# Designing a minibinder against bacterial cytochrome c

The target is a bacterial cytochrome c.

Target sequence: MQRLIPILALFLMTPVGLAQSAGRPAQDIRLIIPVSSAERNQVLAEMREFLHGLHNIQNALASKDMKGLAVTAKDMMPLMERMPPSLKERFPEAFSEMALAQSEAFRSLARIGESNGEVGAALEQTAEILTYCSGCHDTYRFEVRAPARTRK

Starting binder sequence: SAERAYRIFKAFVEIYREARKQGASDDRLNRLKNIIRSIFIIFLRKMRESGGSEESIRQAEEMRRELEEVLAD

Modelled complex:
């Protein structure tokens, strides 16, 4: 009976110590794109639209609905284009290249759908689209800050 | 296009190297490595679709060497 108590206490202490030592989160070193609160809200709304569209693409592929795939892919082509011009001017060059590559990739997906192409080809094209999504999300973040200059 | 994929690859290799210098977590570095590998695969597909110019073949060899360096880290 007495030999079991020390073992149990040892297990209980170890997890608590590790959790306490990790109390400060790792620094987020993603590259900052400065935005206003209104611009941040627009970006978040566009990201929700991308998620909705990717969900519809997956549903279309799962049901082999190539017409629905083409319609959805076309609707998603202009999403990054619709962002305000003043915000787009602040995009780093690599961010802009990814956004253009993503738009091109949605256009290619729409063509696969229009031509009643193979589901496997559409899946490969969707994987390319998601590569650009993941690349930007691992590299950049939007941070709200006040405009520094030229406010009139 | 293959040329845009090449430019994106080069940019992400630099992003990875900077993130490593700044002490990014192993999880973040591994995700960047996977993205760089994926962009290389995209480039190779686009190169095959366009017939594989001598310039794109040289670019593929350059990218392969850089990818090997990134993955060896």
């Amino acid at each position: 009976m007495q030999r079991l108590i020390p073992i149990l206490a040892l297990f209980l202490m170890t997890p608590v110590g590790l959790a306490q030592s990790a109390g400060r989160p790792a620094q987020d070193i993603r590259l900052i794109i400065p935005v206003s609160s209104a611009e941040r809200n627009q970006v978040l709304a566009e990201m929700r639209e991308f998620l909705h569209g990717l969900h519809n693409i997956q549903n279309a592929l799962a049901s082999k609905d190539m017409k629905g795939l083409a319609v959805t892919a076309k609707d998603m082509m202009p999403l990054m284009e619709r962002m305000p011009p003043s915000l787009k001017e602040r995009f780093p060059e690599a961010f802009s290249e990814m956004a253009l590559a993503q738009s091109e990739a949605f256009r290619s997906l729409a063509r696969i759908g229009e031509s009643n192409g193979e589901v496997g080809a559409a899946l490969e094209q969707t994987a390319e689209i998601l590569t650009y999504c993941s690349g930007c999300h691992d590299t950049y973040r939007f941070e709200v800050r006040a405009p520094a200059r030229t406010r009139k | 296009s293959a040329e845009r994929a090449y430019r994106i690859f080069k940019a992400f290799v630099e992003i990875y190297r900077e993130a490593r210098k700044q002490g990014a977590s192993d999880d973040r570095l591994n995700r960047l490595k996977n993205i760089i590998r994926s962009i290389f695969i995209i480039f190779l597909r686009k190169m095959r679709e366009s017939g594989g110019s001598e310039e794109s073949i040289r670019q593929a060899e350059e990218m392969r060497r850089e990818l090997e360096e990134v993955l060896a880290d």

Nothing here is measured in a lab: every structure and outcome is a computed prediction.

## Tryptophan in place of Arg45, arginine in place of Lys46

What do these neighboring mutations in the binder's second helix do? Together they are computed to be unfavorable. Arg45 forms salt bridges with the target's Glu124 and Glu128, whereas uncharged tryptophan only rests against Glu124. Arg46 keeps lysine's bridge to Glu128 and adds a hydrogen bond to the target's Gln125. The lost bridges are the likelier cause, though neither mutation is tested alone.

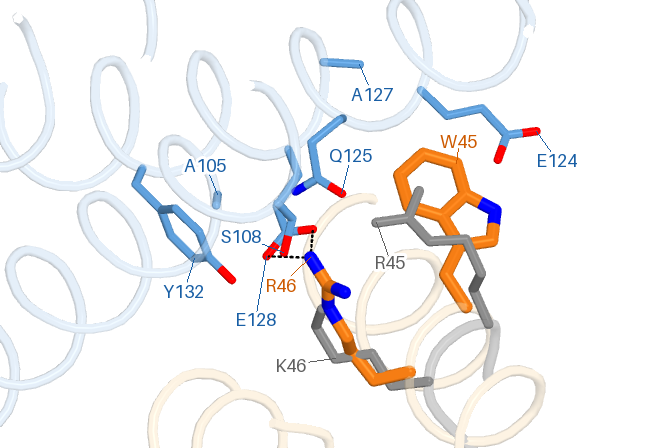
Tryptophan in place of Arg45 and arginine in place of Lys46, with old side chains gray, new ones orange, and target residues, including Glu124, Gln125 and Glu128, blue. Throughout, dashed lines are the polar contacts of just the one model drawn; the text follows the consensus of the predictions, so the two can differ.

## Methionine in place of Ile8

How does methionine fare in the first helix? It brings a predicted loss. Like isoleucine, it touches the target's Glu97 and Met98, and it also reaches Ala101 and Tyr132, while the binder's Arg4 stops packing against the target's Glu104. A branched, less flexible side chain may fit better here despite touching less.

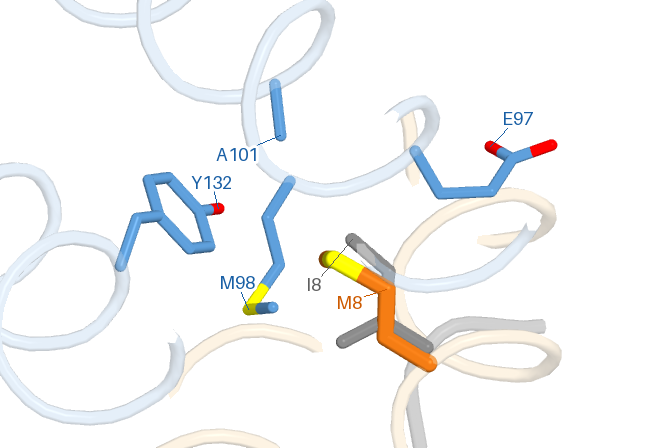
Methionine in place of Ile8, near the target's Glu97, Met98, Ala101 and Tyr132.

## Leucine in place of Ala19

Does a larger hydrophobic residue later in that helix matter? The prediction hardly moves. Leucine packs against the target's Ile29, which alanine only grazes, but this appears to add little. The starting design remains the current lead.

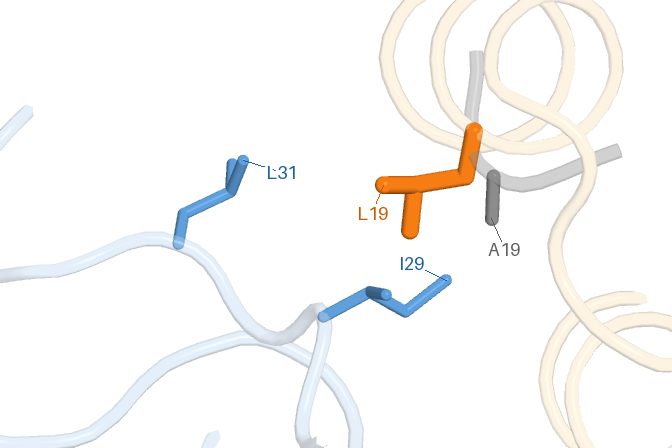
Leucine in place of Ala19, near the target's Ile29 and Leu31.

## Aspartate in place of Ala24

What about a negative charge in the loop between the binder's helices? It is computed to be neutral. Both side chains lie against the target's Ile29, and aspartate finds no charged partner, so alanine stays.

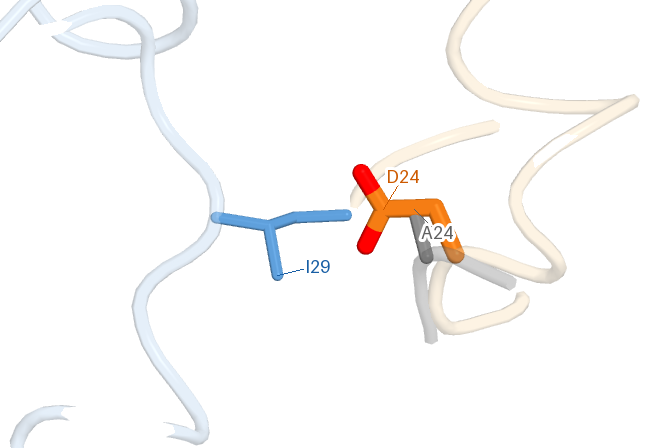
Aspartate in place of Ala24, beside the target's Ile29.

## Histidine in place of Arg28

What happens with histidine early in the second helix? The design is expected to be a stronger binder and becomes the current lead. Both residues pack against the target's Ile29 and hydrogen-bond to the backbone of its Asp138, so the contacts do not explain the gain. Perhaps a compact ring does the same job with less flexibility.

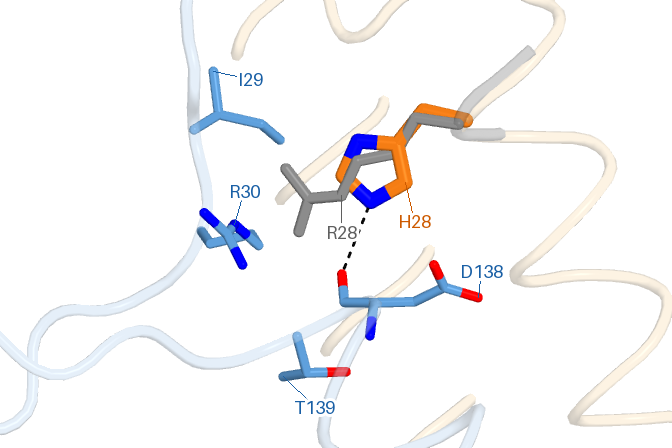
Histidine in place of Arg28, near the target's Ile29 and Asp138.

## Asparagine in place of Ser38

Does a larger polar residue midway along the second helix change anything? The computed outcome is about the same, and serine stays. Either residue touches the target's Thr131. The binder's Ile42 picks up contact with the target's Tyr132, to no evident benefit.

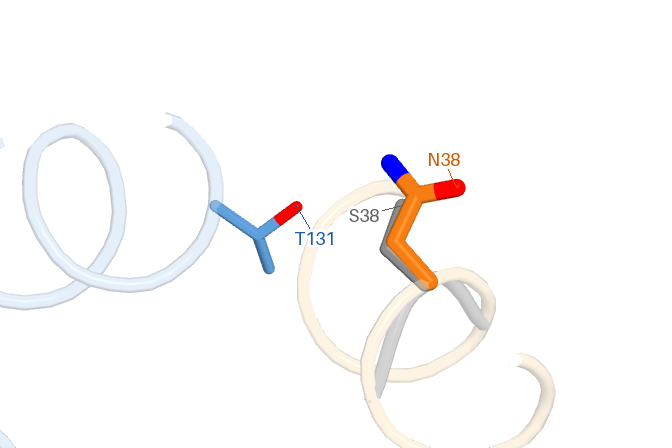
Asparagine in place of Ser38, beside the target's Thr131.

## Glutamine in place of Ala5

And glutamine near the start of the first helix? This step yields a predicted gain, and Gln5 joins His28 in the current lead. Alanine makes no lasting contact, but glutamine's longer side chain and polar amide allow a hydrogen bond to the target's Tyr132, plausibly the source of the gain. The binder's Phe12 also comes to rest against the target's Thr139.

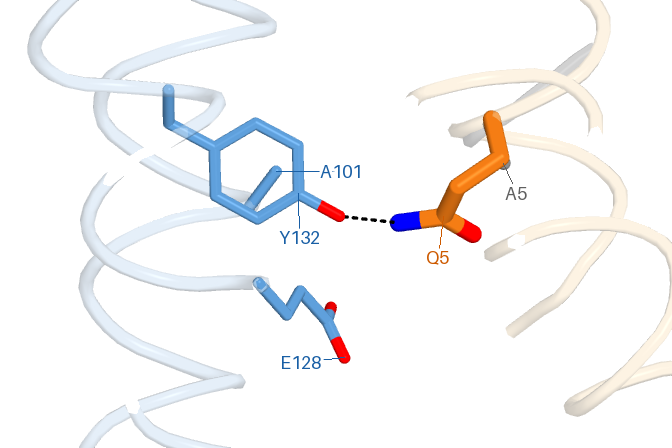
Glutamine in place of Ala5, near the target's Ala101, Glu128 and Tyr132.

## Tyrosine in place of Ala19

What does an aromatic ring do at position 19? By the model, the design is about as likely to bind, so alanine stays. Tyrosine packs against the target's Leu31 and Thr139 and hydrogen-bonds to their backbones, while the binder's His28 loses touch with the target's Ile29. As with leucine, extra contact here earns no clear advantage.

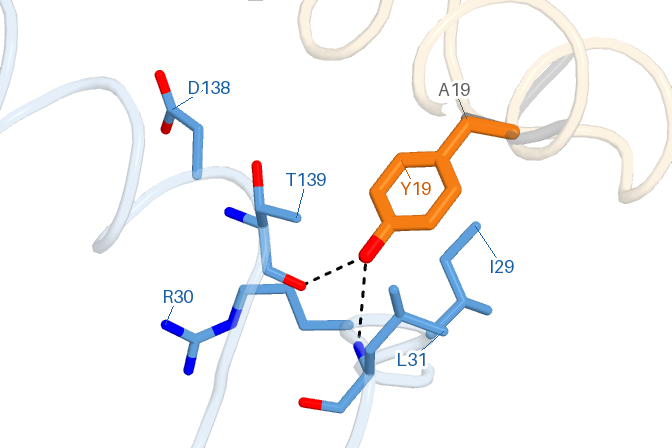
Tyrosine in place of Ala19, near the target's Ile29, Leu31 and Thr139.

## Leucine in place of both Ile8 and Ile42

Can leucine stand in for one isoleucine in each helix? The pair is computed to be unfavorable. Leu8 still touches the target's Glu97 and Met98, and Leu42 adds Tyr132 to the existing contacts with Glu128 and Thr131. The binder's Phe12 loses the target's Thr139. Since the two amino acids are isomers, shape may be the issue, but the cost cannot be assigned to either site.

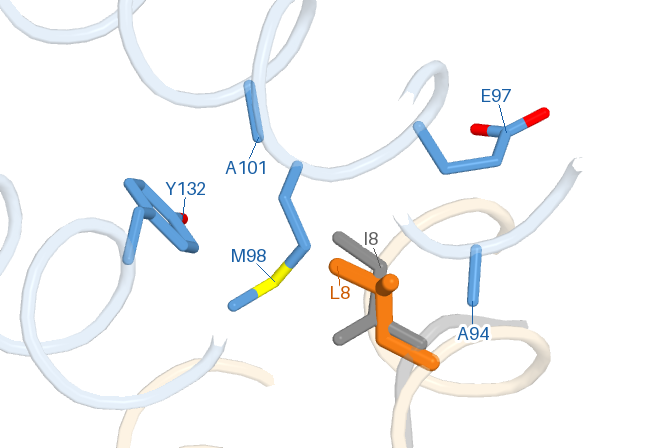
Leucine in place of Ile8, near the target's Glu97 and Met98.

## Asparagine in place of Ser38, alongside Gln5

Does this mutation behave differently now that Gln5 is present? Again there is no predicted change to speak of. Asparagine touches the target's Thr131 just as serine does, with no new hydrogen bond, and is not carried forward.

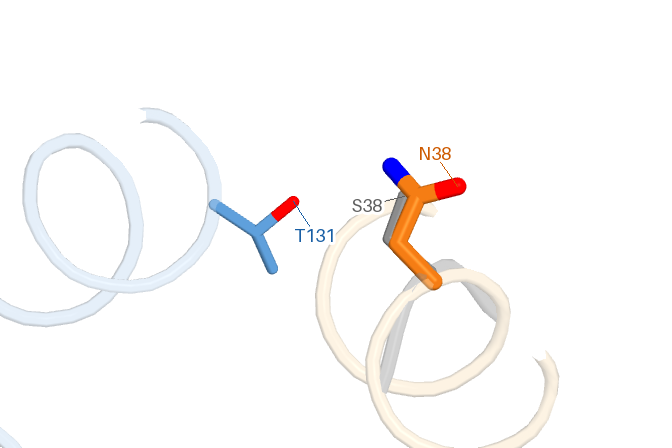
Asparagine in place of Ser38, next to the target's Thr131.

## Tyrosine in place of Phe12

What comes of adding a hydroxyl to this ring in the first helix? The effect is computed to be neutral, and phenylalanine stays. Tyrosine keeps the packing against the target's Met98, Gly135 and Thr139, and adds hydrogen bonds to Thr139 and the Gly135 backbone. These may only repay the cost of taking the hydroxyl out of water.

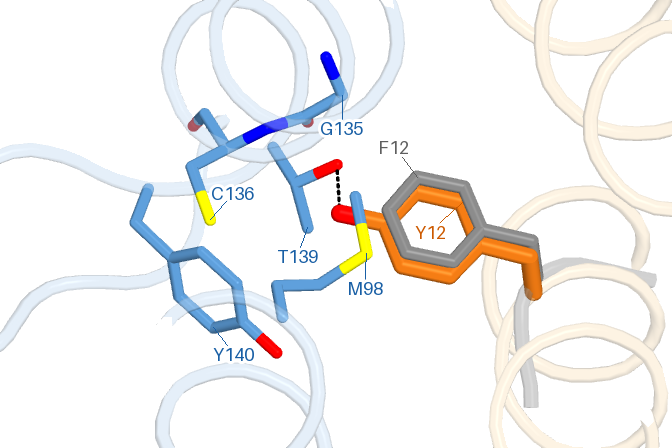
Tyrosine in place of Phe12, near the target's Met98, Gly135 and Thr139.

## Serine in place of Arg31

How does the second helix respond to losing this positive charge? Predicted binding is essentially unchanged. Arginine's packing and salt bridge with the target's Asp138 give way to a hydrogen bond from serine, and the binder's Phe12 loses the target's Thr139. The bridge seems replaceable, although the current lead keeps it.

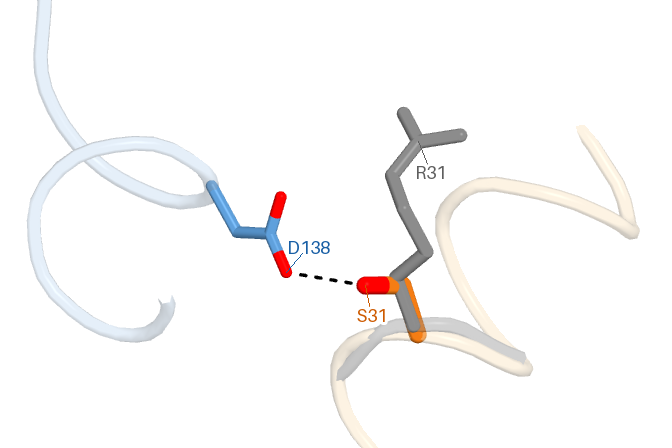
Serine in place of Arg31, beside the target's Asp138.

## Phenylalanine in place of Ile42, valine in place of Arg45

What follows from these two mutations in the second helix? The design is expected to be a weaker binder. Phe42 keeps isoleucine's contacts with the target's Glu128 and Thr131 and adds Tyr132, while the binder's Ser38 loses Thr131. Short, uncharged Val45 forfeits the bridges to the target's Glu124 and Glu128. Both steps that remove Arg45 fare worse, which suggests its charge matters, though each includes another mutation.

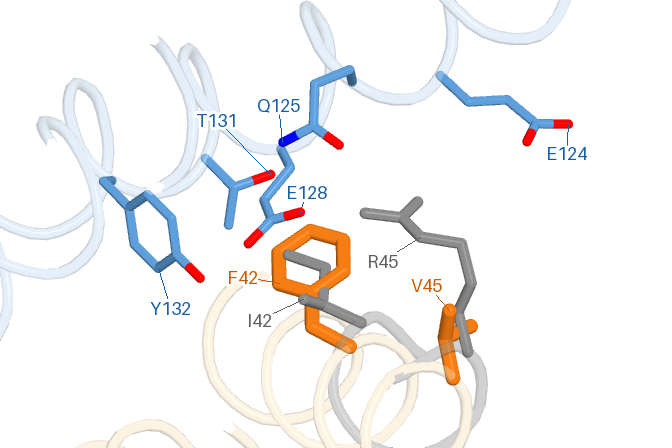
Phenylalanine in place of Ile42 and valine in place of Arg45, near the target's Glu124, Glu128, Thr131 and Tyr132.

## Leucine in place of Arg4

What if this charged residue in the first helix becomes hydrophobic? The model finds little difference, and arginine stays. Leucine gives up the salt bridges to the target's Glu97 and Glu104 but still packs against Glu97, Leu100 and Ala101. The binder's Phe12 loses the target's Thr139. Hydrophobic packing may be enough at position 4.

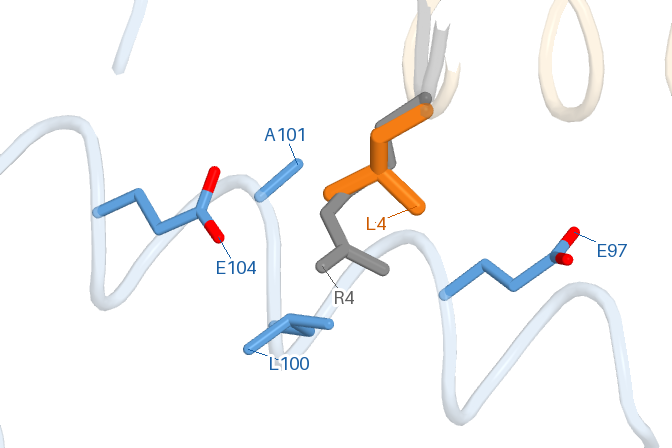
Leucine in place of Arg4, near the target's Glu97, Leu100, Ala101 and Glu104.

## Glutamate in place of Arg4

And if the charge is reversed? The result is a large predicted loss. Glutamate packs only against the target's Ala101 and puts a negative charge close to its Glu104. Elsewhere, the binder's Gln5 packs against the target's Tyr132, and Phe12 again loses Thr139. Because leucine is tolerated, repulsion and reduced packing explain this better than the missing bridges do.

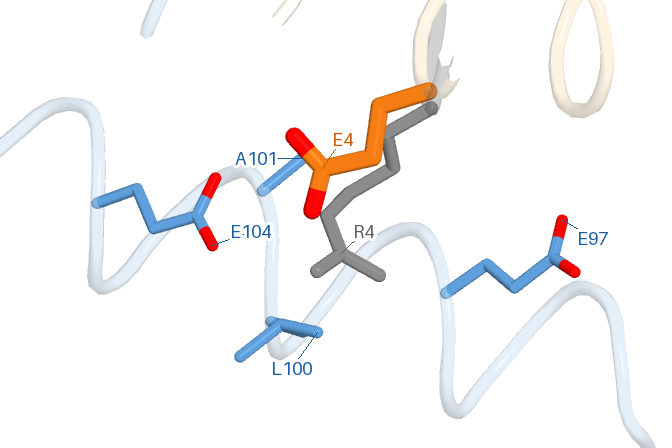
Glutamate in place of Arg4, near the target's Glu97, Leu100, Ala101 and Glu104.

## Leucine in place of Phe12, histidine in place of Lys46

How do these mutations, one in each helix, work together? The design is more likely to bind, by the model, and both enter the current lead. Leu12 keeps only the target's Met98, letting go of Gly135 and Thr139, and His46 replaces lysine's salt bridge to Glu128 with a hydrogen bond.

The binder's Ile8 now reaches the target's Tyr132, and its Leu32 and Ile35 meet the target's Asp138, while Ser38 loses Thr131. The helices may be settling into a better fit, but neither mutation can be credited alone.

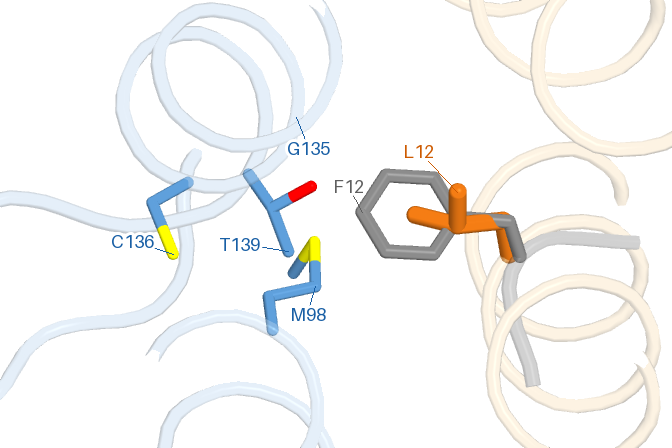
Leucine in place of Phe12, near the target's Met98, Gly135 and Thr139.

## Phenylalanine in place of His46

What does a nonpolar ring do at position 46? It makes the design less likely to bind, by the model. Phenylalanine cannot form histidine's hydrogen bond and only brushes the target's Glu128, suggesting that this acid prefers a polar partner. Packing against the target's Tyr132 also shifts from the binder's Ile8 to Gln5, and Ser38 regains the target's Thr131.

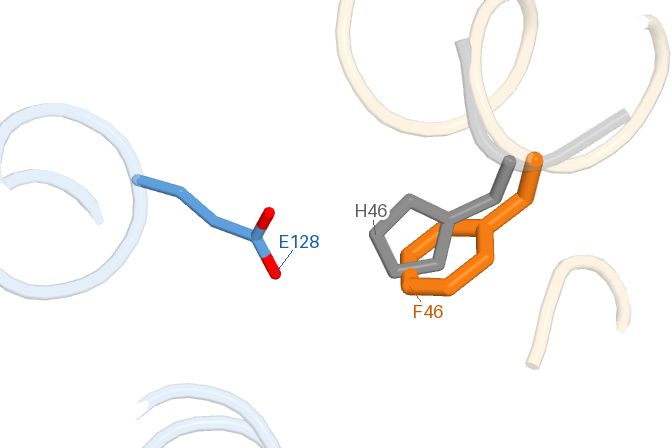
Phenylalanine in place of His46, beside the target's Glu128.

## Leucine in place of Gln22

Does a hydrophobic residue at the end of the first helix make a difference? The prediction stays level. Both side chains merely skim the target's Ile29, probably too lightly for their chemistry to matter, and glutamine remains.

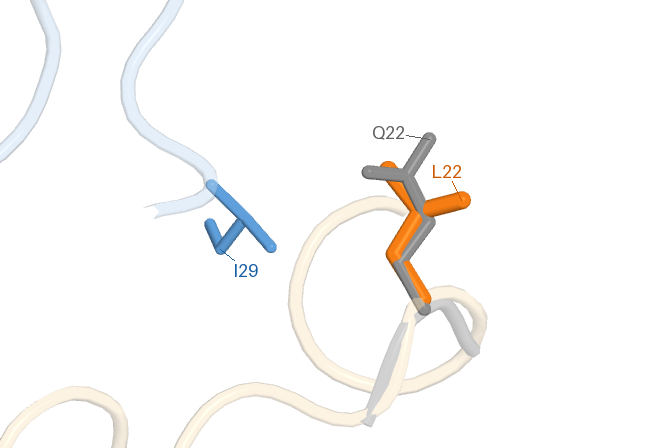
Leucine in place of Gln22, near the target's Ile29.

## Leucine in place of Gln22, aspartate in place of Ser25

What if that leucine comes with a negative charge in the binder's loop? The pair is computed to be neutral and is not kept. Leu22 loses glutamine's faint contact with the target's Ile29, and neither residue at position 25 holds on to the target. The binder's Ile15 and Ser38 gain contact with the target's Leu31 and Thr131, respectively, without apparent benefit.

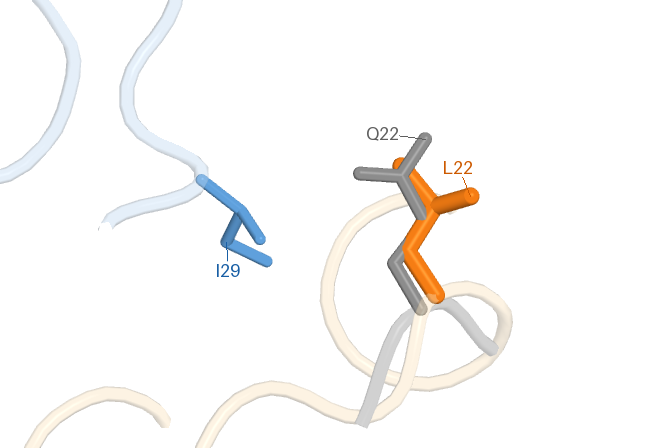
Leucine in place of Gln22, shown with the target's Ile29.

## What this target wants from a binder

The best design carries glutamine in place of Ala5, leucine in place of Phe12, histidine in place of Arg28 and histidine in place of Lys46. It is expected to be a far stronger binder than the starting design, and its interface is predicted with confidence.

Final binder sequence: SAERQYRIFKALVEIYREARKQGASDDHLNRLKNIIRSIFIIFLRHMRESGGSEESIRQAEEMRRELEEVLAD

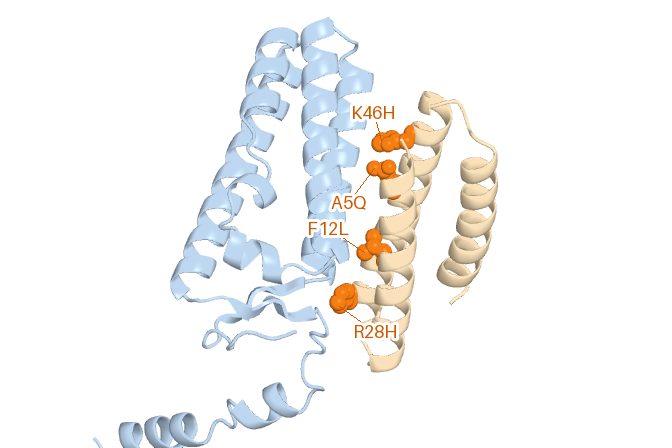
The whole final complex, with the target pale blue, the binder pale orange and the side chains that differ from the start as orange spheres.

On the binder's first helix, the predictions favor arginine or leucine at position 4, facing the target's Glu97, Leu100 and Ala101. They also favor glutamine at 5 to hydrogen-bond with the target's Tyr132, and isoleucine at 8 against its Met98. Leucine at 12 is favored as part of a pair with His46.

On the second helix, they favor histidine at 28, beside the target's Ile29 and Asp138. The binder's Leu32, Ile35, Ile39 and Ile42 supply modelled packing along the target's helix from Glu128 to Asp138. Arginine at 45 and histidine at 46 suit the target's acidic Glu124 and Glu128, though the evidence for Arg45 and Ile42 comes only from paired mutations.

Binder positions 19, 22, 24, 25, 31 and 38 tolerate the mutations tried, and added contacts alone do not ensure a predicted gain. The predictions argue against methionine at 8, phenylalanine at 46, probably the removal of the positive charge at 45, and above all a negative charge at position 4, next to the target's Glu104.